The target is LYR motif-containing protein 9 from Oomycota.

Target sequence: MESLRRESIALYRKIFRETRRLKPHERDYYRLFARGGFIGHSDEIDPARIKEIHERVLQDMEWILKKYTGKGLSSQ

Starting nanobody, numbered sequentially along the chain: QVQLQESGGGLVQPGGSLRLSCAASGFTFSDYDMYWVRQAPEKGLEWVSTIFSKKGLKYYKDSVKGRFTVSRDNAKNTLYLQMNSLKPEDAAQYYCAKLDSPSFLPIIEHASRGQGTQVTVSS

Predicted complex (target, then binder):
């Protein structure tokens, strides 16, 4: 429970860090939805579901960064 | 089959109003976040507004906030966009859209869209 919350916060911070690489309109759009998604799913307690959500977010972020900047996620 | 059909576009003077509708079928409408996007000639697809399926959240592009209102009627499988105080820069083909799965980073280029409805604002 606590480690999943810590992982969610870390993922949220990574989204905000990585989206600095986008143009202002793209950055504002994806940051808005990242915040909305974390708020909207804040009551999720199933560890398998939380992990699935995190994996999809990382996949989408990889695609977005490759499309708009030519390179995917920074090294972890 | 997912089907989305937009309507309600037209020609309006600056400052005028239009209400767009989107009739949806082929999926459980109430389970999906719904999006309004638009495209002007020689421009890319632009996000306008989102209404979430959960918690009643509504998001707007900054330039339309306060002028546009998104809403949905789940009993009628219909999405709406009330557009007030229209400006020439709002002229575009408007589409309603959905993604195949929930996403915290919605990539609107991947969304299913209808044929669109044209909004023209004459100065």
């Amino acid at each position: 429970m606590e480690s999943l919350r810590r992982e969610s916060i870390a993922l949220y911070r990574k989204i905000f860090r990585e989206t600095r690489r986008l143009k202002p309109h793209e950055r504002d759009y994806y940051r808005l939805f990242a915040r909305g998604g974390f708020i909207g799913h804040s009551d999720e307690i199933d560890p398998a579901r939380i992990k699935e959500i995190h994996e999809r977010v990382l996949q989408d972020m990889e695609w977005i960064l490759k499309k708009y900047t030519g390179k995917g996620l920074s090294s972890q | 089959q997912v089907q989305l059909q937009e309507s309600g576009g037209g020609l309006v003077q600056p400052g005028g109003s239009l209400r767009l509708s989107c009739a949806a079928s082929g999926f459980t409408f109430s389970d999906y976040d719904m999006y309004w996007v638009r495209q002007a000639p020689e421009k890319g697809l632009e996000w306008v507004s989102t209404i979430f399926s959960k918690k009643g959240l509504k998001y707007y592009k900054d330039s339309v906030k306060g002028r546009f209102t998104v809403s949905r009627d789940n009993a009628k499988n219909t999405l709406y966009l009330q557009m007030n105080s229209l400006k020439p820069e709002d002229a575009a083909q408007y589409y309603c859209a959905k993604l195949d799965s929930p996403s915290f980073l919605p990539i609107i280029e991947h969304a299913s869209r209808g044929q669109g409805t044209q909004v023209t604002v004459s100065s």

Every binding outcome here is computed from a predicted structure, and neither is measured.

The first mutant, L57N, ranks worse than the starting design, which remains the parent. In the binder's CDR2, L57 only grazes target G36, whereas asparagine rests against target G40. New contacts form around target G40 and H41, but binder T50 leaves target F33 and binder P106 loses its backbone hydrogen bond to target Y29. The losses may outweigh the gains.

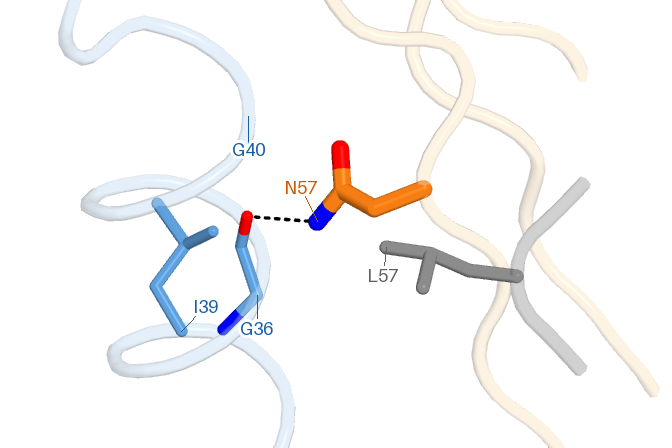
L57N beside G36, I39 and G40 of the target, with the old side chain in gray, the new one in orange and target residues in blue. The close-ups each come from a single predicted structure, whose polar contacts are dashed; only those that persist from model to model count as bonds in the text.

With F52W+I108D, computed binding falls sharply. In the parent, F52 lies against target F33 and I108 brushes target Y29. The mutant cannot be placed reliably on the target, so either the bulkier ring or the new charge could be responsible.

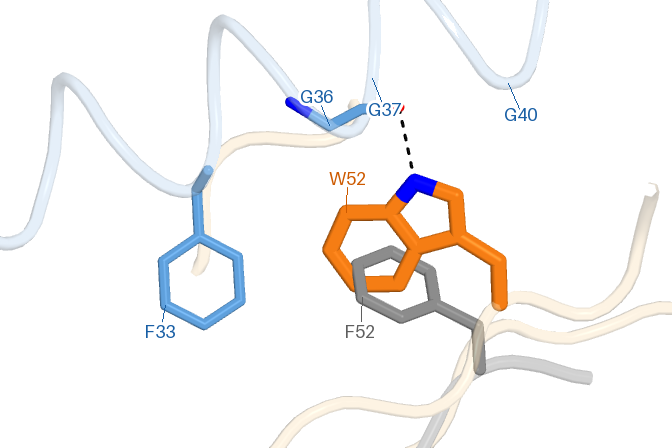
F52W with target F33, G36, G37 and G40.

F104H is predicted to bind much more weakly. F104, in CDR3, sits among target G37, F38, H41, I53 and V57, and its backbone hydrogen bonds to that of target A34. Histidine yields no dependable model of the complex, which suggests that a smaller, more polar ring is a poor match for this largely hydrophobic pocket.

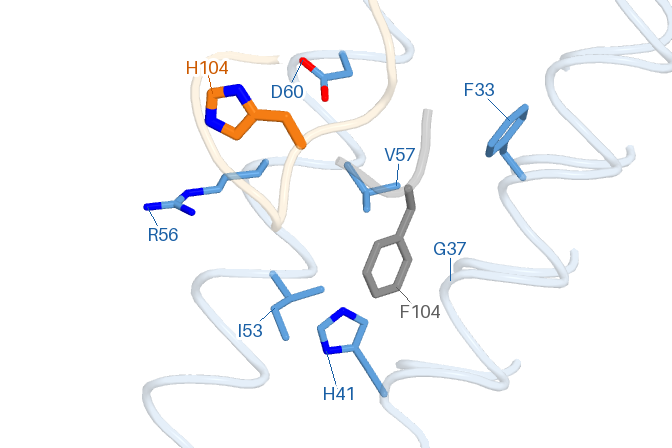
F104H laid onto the parent's pose, among target G37, H41, I53 and V57.

Y59F+S103H+F104I ranks far worse, and its binding geometry is uncertain. The mutations remove a hydroxyl from Y59, which covers target L32, F33 and G36, replace the serine that hydrogen bonds to target D60, and take the aromatic ring out of the pocket. Their effects cannot be separated.

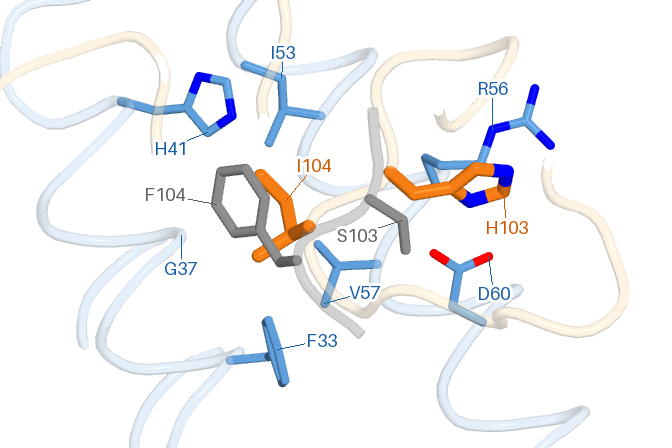
F104I and S103H near target G37, H41, V57 and D60.

P106E lowers computed binding greatly. The CDR3 proline lies against target Y29 and F33 and makes a backbone hydrogen bond to Y29. No convincing complex emerges with glutamate, plausibly because burying a carboxylate against these aromatic rings is costly.

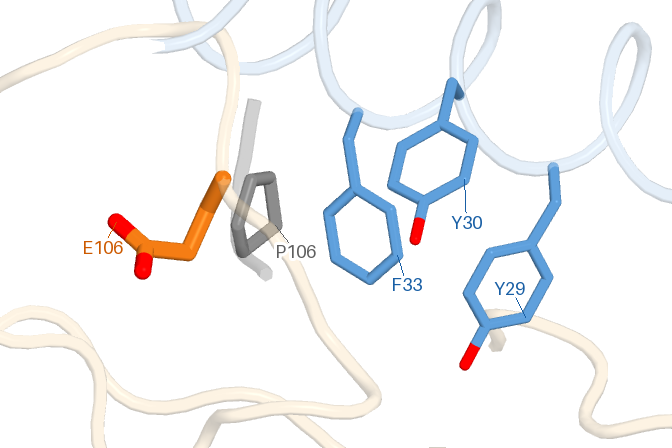
P106E beside target Y29, Y30 and F33.

F52L leaves predicted binding about the same. Leucine gives up the contact with target F33, while binder P102 meets target R56 and binder F104 and L105 settle against target A34, although the F104 backbone hydrogen bond is lost. The phenyl ring at position 52 appears dispensable in this parent.

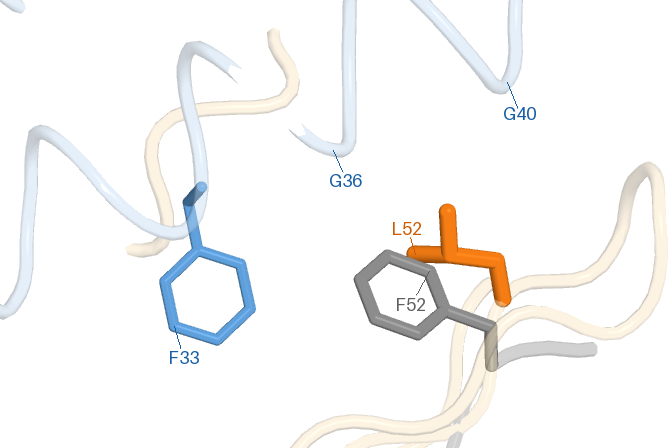
F52L with target F33, G36 and G40.

F52R+F104M+I107F is predicted to bind far more weakly. It puts a charge where F52 meets target F33, a flexible chain in the F104 pocket, and a larger ring where I107 fits against target D60, W63 and I64. Without a trustworthy structure, no single mutation can be blamed.

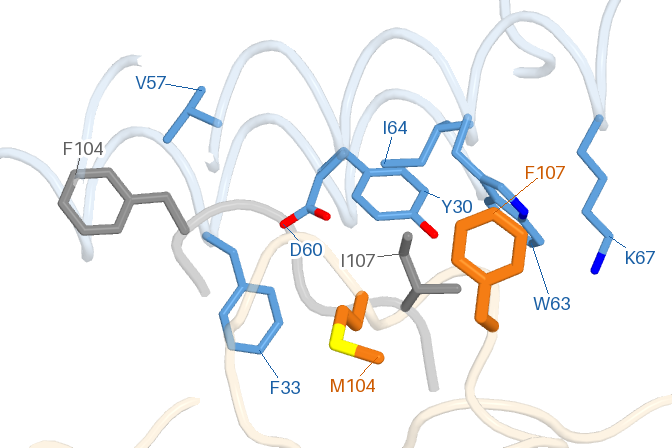
F104M and I107F laid onto the parent's pose, near target V57, D60, W63 and I64.

Computed binding goes down with I107P, and the mutant has no well-defined position on the target. Proline offers less hydrophobic reach toward target W63 and I64 than isoleucine does, and it also restricts the CDR3 backbone. Either could explain the decline.

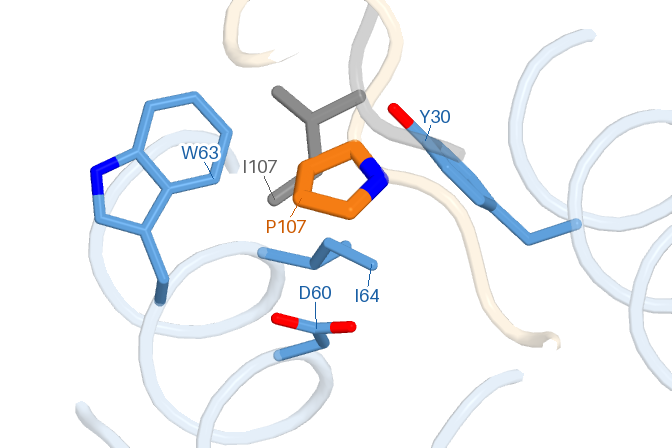
I107P near target D60, W63 and I64.

F52Y+K54R+F104W is predicted to bind much more tightly and becomes the parent. W104 keeps most of the phenylalanine's contacts and also reaches target S8, L11, Y12, I15 and H54, suggesting that the larger indole fills the pocket more completely. Y52 trades target F33 for G36, G37, G40 and H41 and hydrogen bonds to the backbone of G37. Glycines leave a helix backbone accessible to just such a flat, hydroxyl-bearing ring.

Where K54 has no lasting contact, R54 forms a salt bridge with target D43 and a hydrogen bond to its backbone. Binder D33 also gains a hydrogen bond to target H41, while binder Y35 and T50 leave target F33. All three mutations plausibly help, but their shares are unknown.

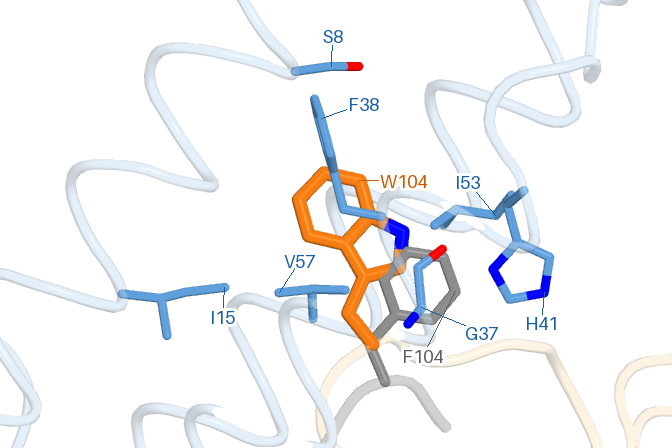
F104W among target S8, I15, G37, F38, H41, I53 and V57.

L57N+A111L ranks better than this new parent, and both mutations are carried forward. L57 now rests on target I39, whereas asparagine only skims target G36, I39 and G40. Position 111 in CDR3 makes no consistent contact as either residue. Elsewhere, binder D31 gains a backbone hydrogen bond to target R49, and W104 loses a hydrogen bond to target G37. These contacts do not clearly explain the gain. Since L57N alone ranks worse in the starting design, the difference could lie in A111L or in the changed surroundings.

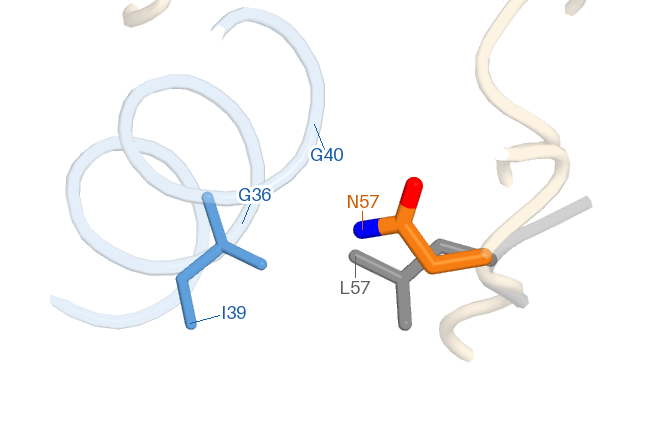
L57N beside target G36, I39 and G40.

D31R+Y52F+K55H sends computed binding steeply down. Position 31 in CDR1 keeps its backbone hydrogen bond to target R49. F52 retains the tyrosine's packing but not its hydrogen bond to target G37, and H55 bonds to target D43 in place of S42. Binder W104 also loses its backbone bond to target A34. The missing hydroxyl is one plausible cause, and a new positive charge near target R49 is another.

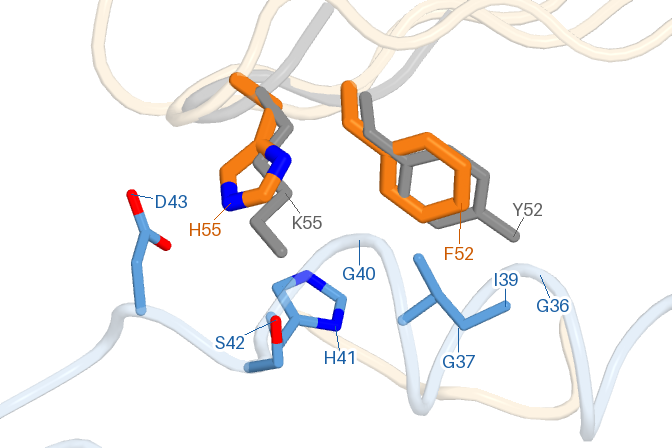
Y52F and K55H along target G36, G37, G40, H41, S42 and D43.

D33Q+R54Y ranks far worse. Glutamine in CDR1 loses the aspartate's hydrogen bond to target H41. Tyrosine still touches target D43, but cannot replace the arginine's salt bridges to D43 and E44. Binder Y52 and K55 lose contacts too, so the two mutations together seem to loosen a polar network around this acidic loop.

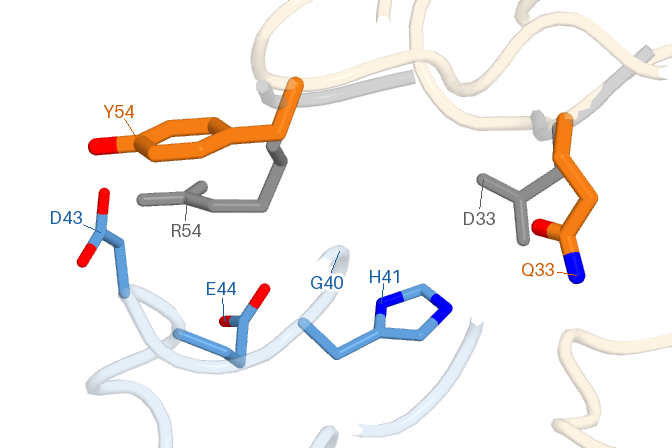
R54Y and D33Q near target G40, H41, D43 and E44.

L99Q is predicted to bind more weakly. The CDR3 leucine makes only glancing contact with target R56, and glutamine has no stable partner. Binder P102 and S103 gain packing, but D31 and W104 lose their backbone hydrogen bonds to target R49 and A34. The effect may be indirect, with leucine supporting the shape of the loop.

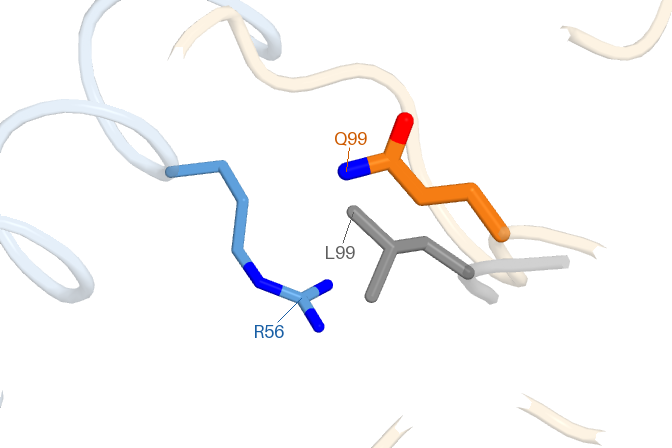
L99Q near target R56.

Computed binding goes up with P106A, which is kept in the parent. Alanine lies against target F33 just as proline does. Binder P102, S103 and L105 gain packing against target R49, R56 and F33, respectively, while some contacts disappear, including the backbone bond from W104 to target A34. Removing the proline ring may let CDR3 settle differently. The earlier P106E result thus more likely reflects glutamate's charge or size than a need for proline, although the parents differ.

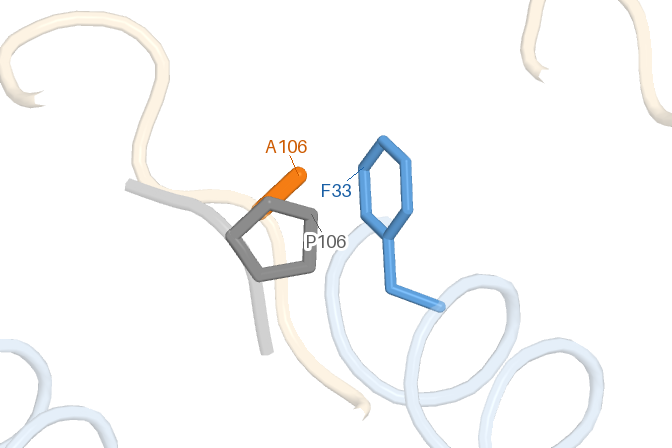
P106A beside target F33.

Y59G ranks about level with the parent and is not adopted. Glycine removes the CDR2 tyrosine's packing against target L32 and G36 with no compensating contact, so that packing appears to contribute little here.

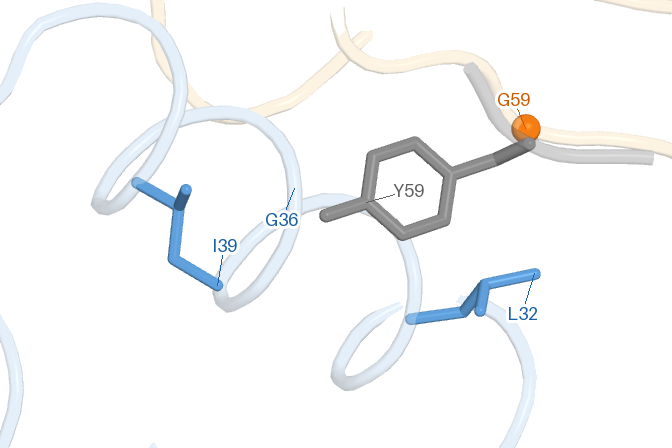
Y59G near target L32, G36 and I39.

S101Y makes little difference to computed binding, and the parent stands. The CDR3 serine hydrogen bonds to target R56, whereas tyrosine lies across R56 and D60 and bonds to D60. Binder P102 and S103 lose their packing against target R49 and R56, which may cancel the benefit.

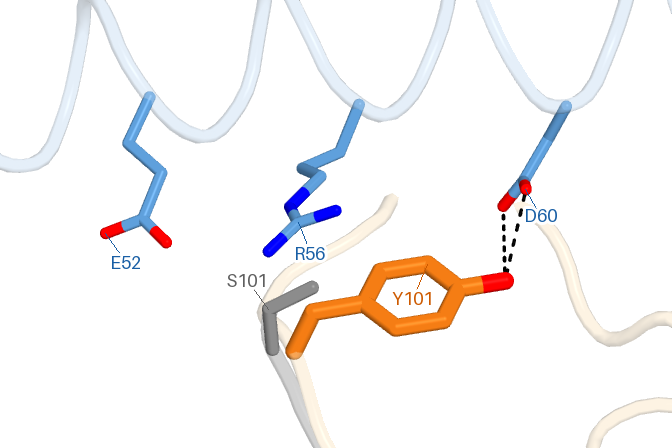
S101Y among target E52, R56 and D60.

The best design overall carries F52Y+K54R+L57N+F104W+P106A+A111L and is predicted to bind far more tightly than the starting nanobody.

Final sequence: QVQLQESGGGLVQPGGSLRLSCAASGFTFSDYDMYWVRQAPEKGLEWVSTIYSRKGNKYYKDSVKGRFTVSRDNAKNTLYLQMNSLKPEDAAQYYCAKLDSPSWLAIIEHLSRGQGTQVTVSS

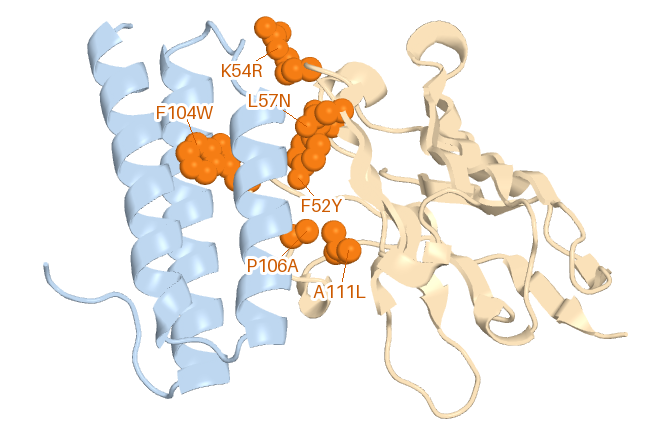
The final complex, with the target in pale blue, the binder in pale orange and side chains that differ from the start as orange spheres.

Against this target, the predictions favor a hydrophobic CDR3 built around a large aromatic residue at position 104. Tryptophan there spans the pocket lined by target L11, Y12, I15, F38, I53 and V57. Beside it, binder L105 and a small nonpolar residue at 106 cover target F33, and I107 meets target W63 and I64. Framework W47 against target Y29, L32 and F33, and the salt bridge from binder E109 to target K67, extend the modelled interface, though neither is tested by mutation.

The predictions also favor a polar grip from CDR1 and CDR2: tyrosine at 52 against the target's glycine-rich helix face, arginine at 54 facing target D43 and E44, lysine at 55 by target S42, and aspartate at 33 bonded to target H41. Like the preference for tryptophan, these rest on mutations made in combination. Binder positions 59 and 101 tolerate the replacements tried.

The single changes to avoid, by computed binding, are histidine at 104, glutamate at 106, proline at 107 and glutamine at 99. Combinations that remove the aromatic ring at 104, the hydroxyl at 52 or the positive charge at 54 are also strongly disfavored.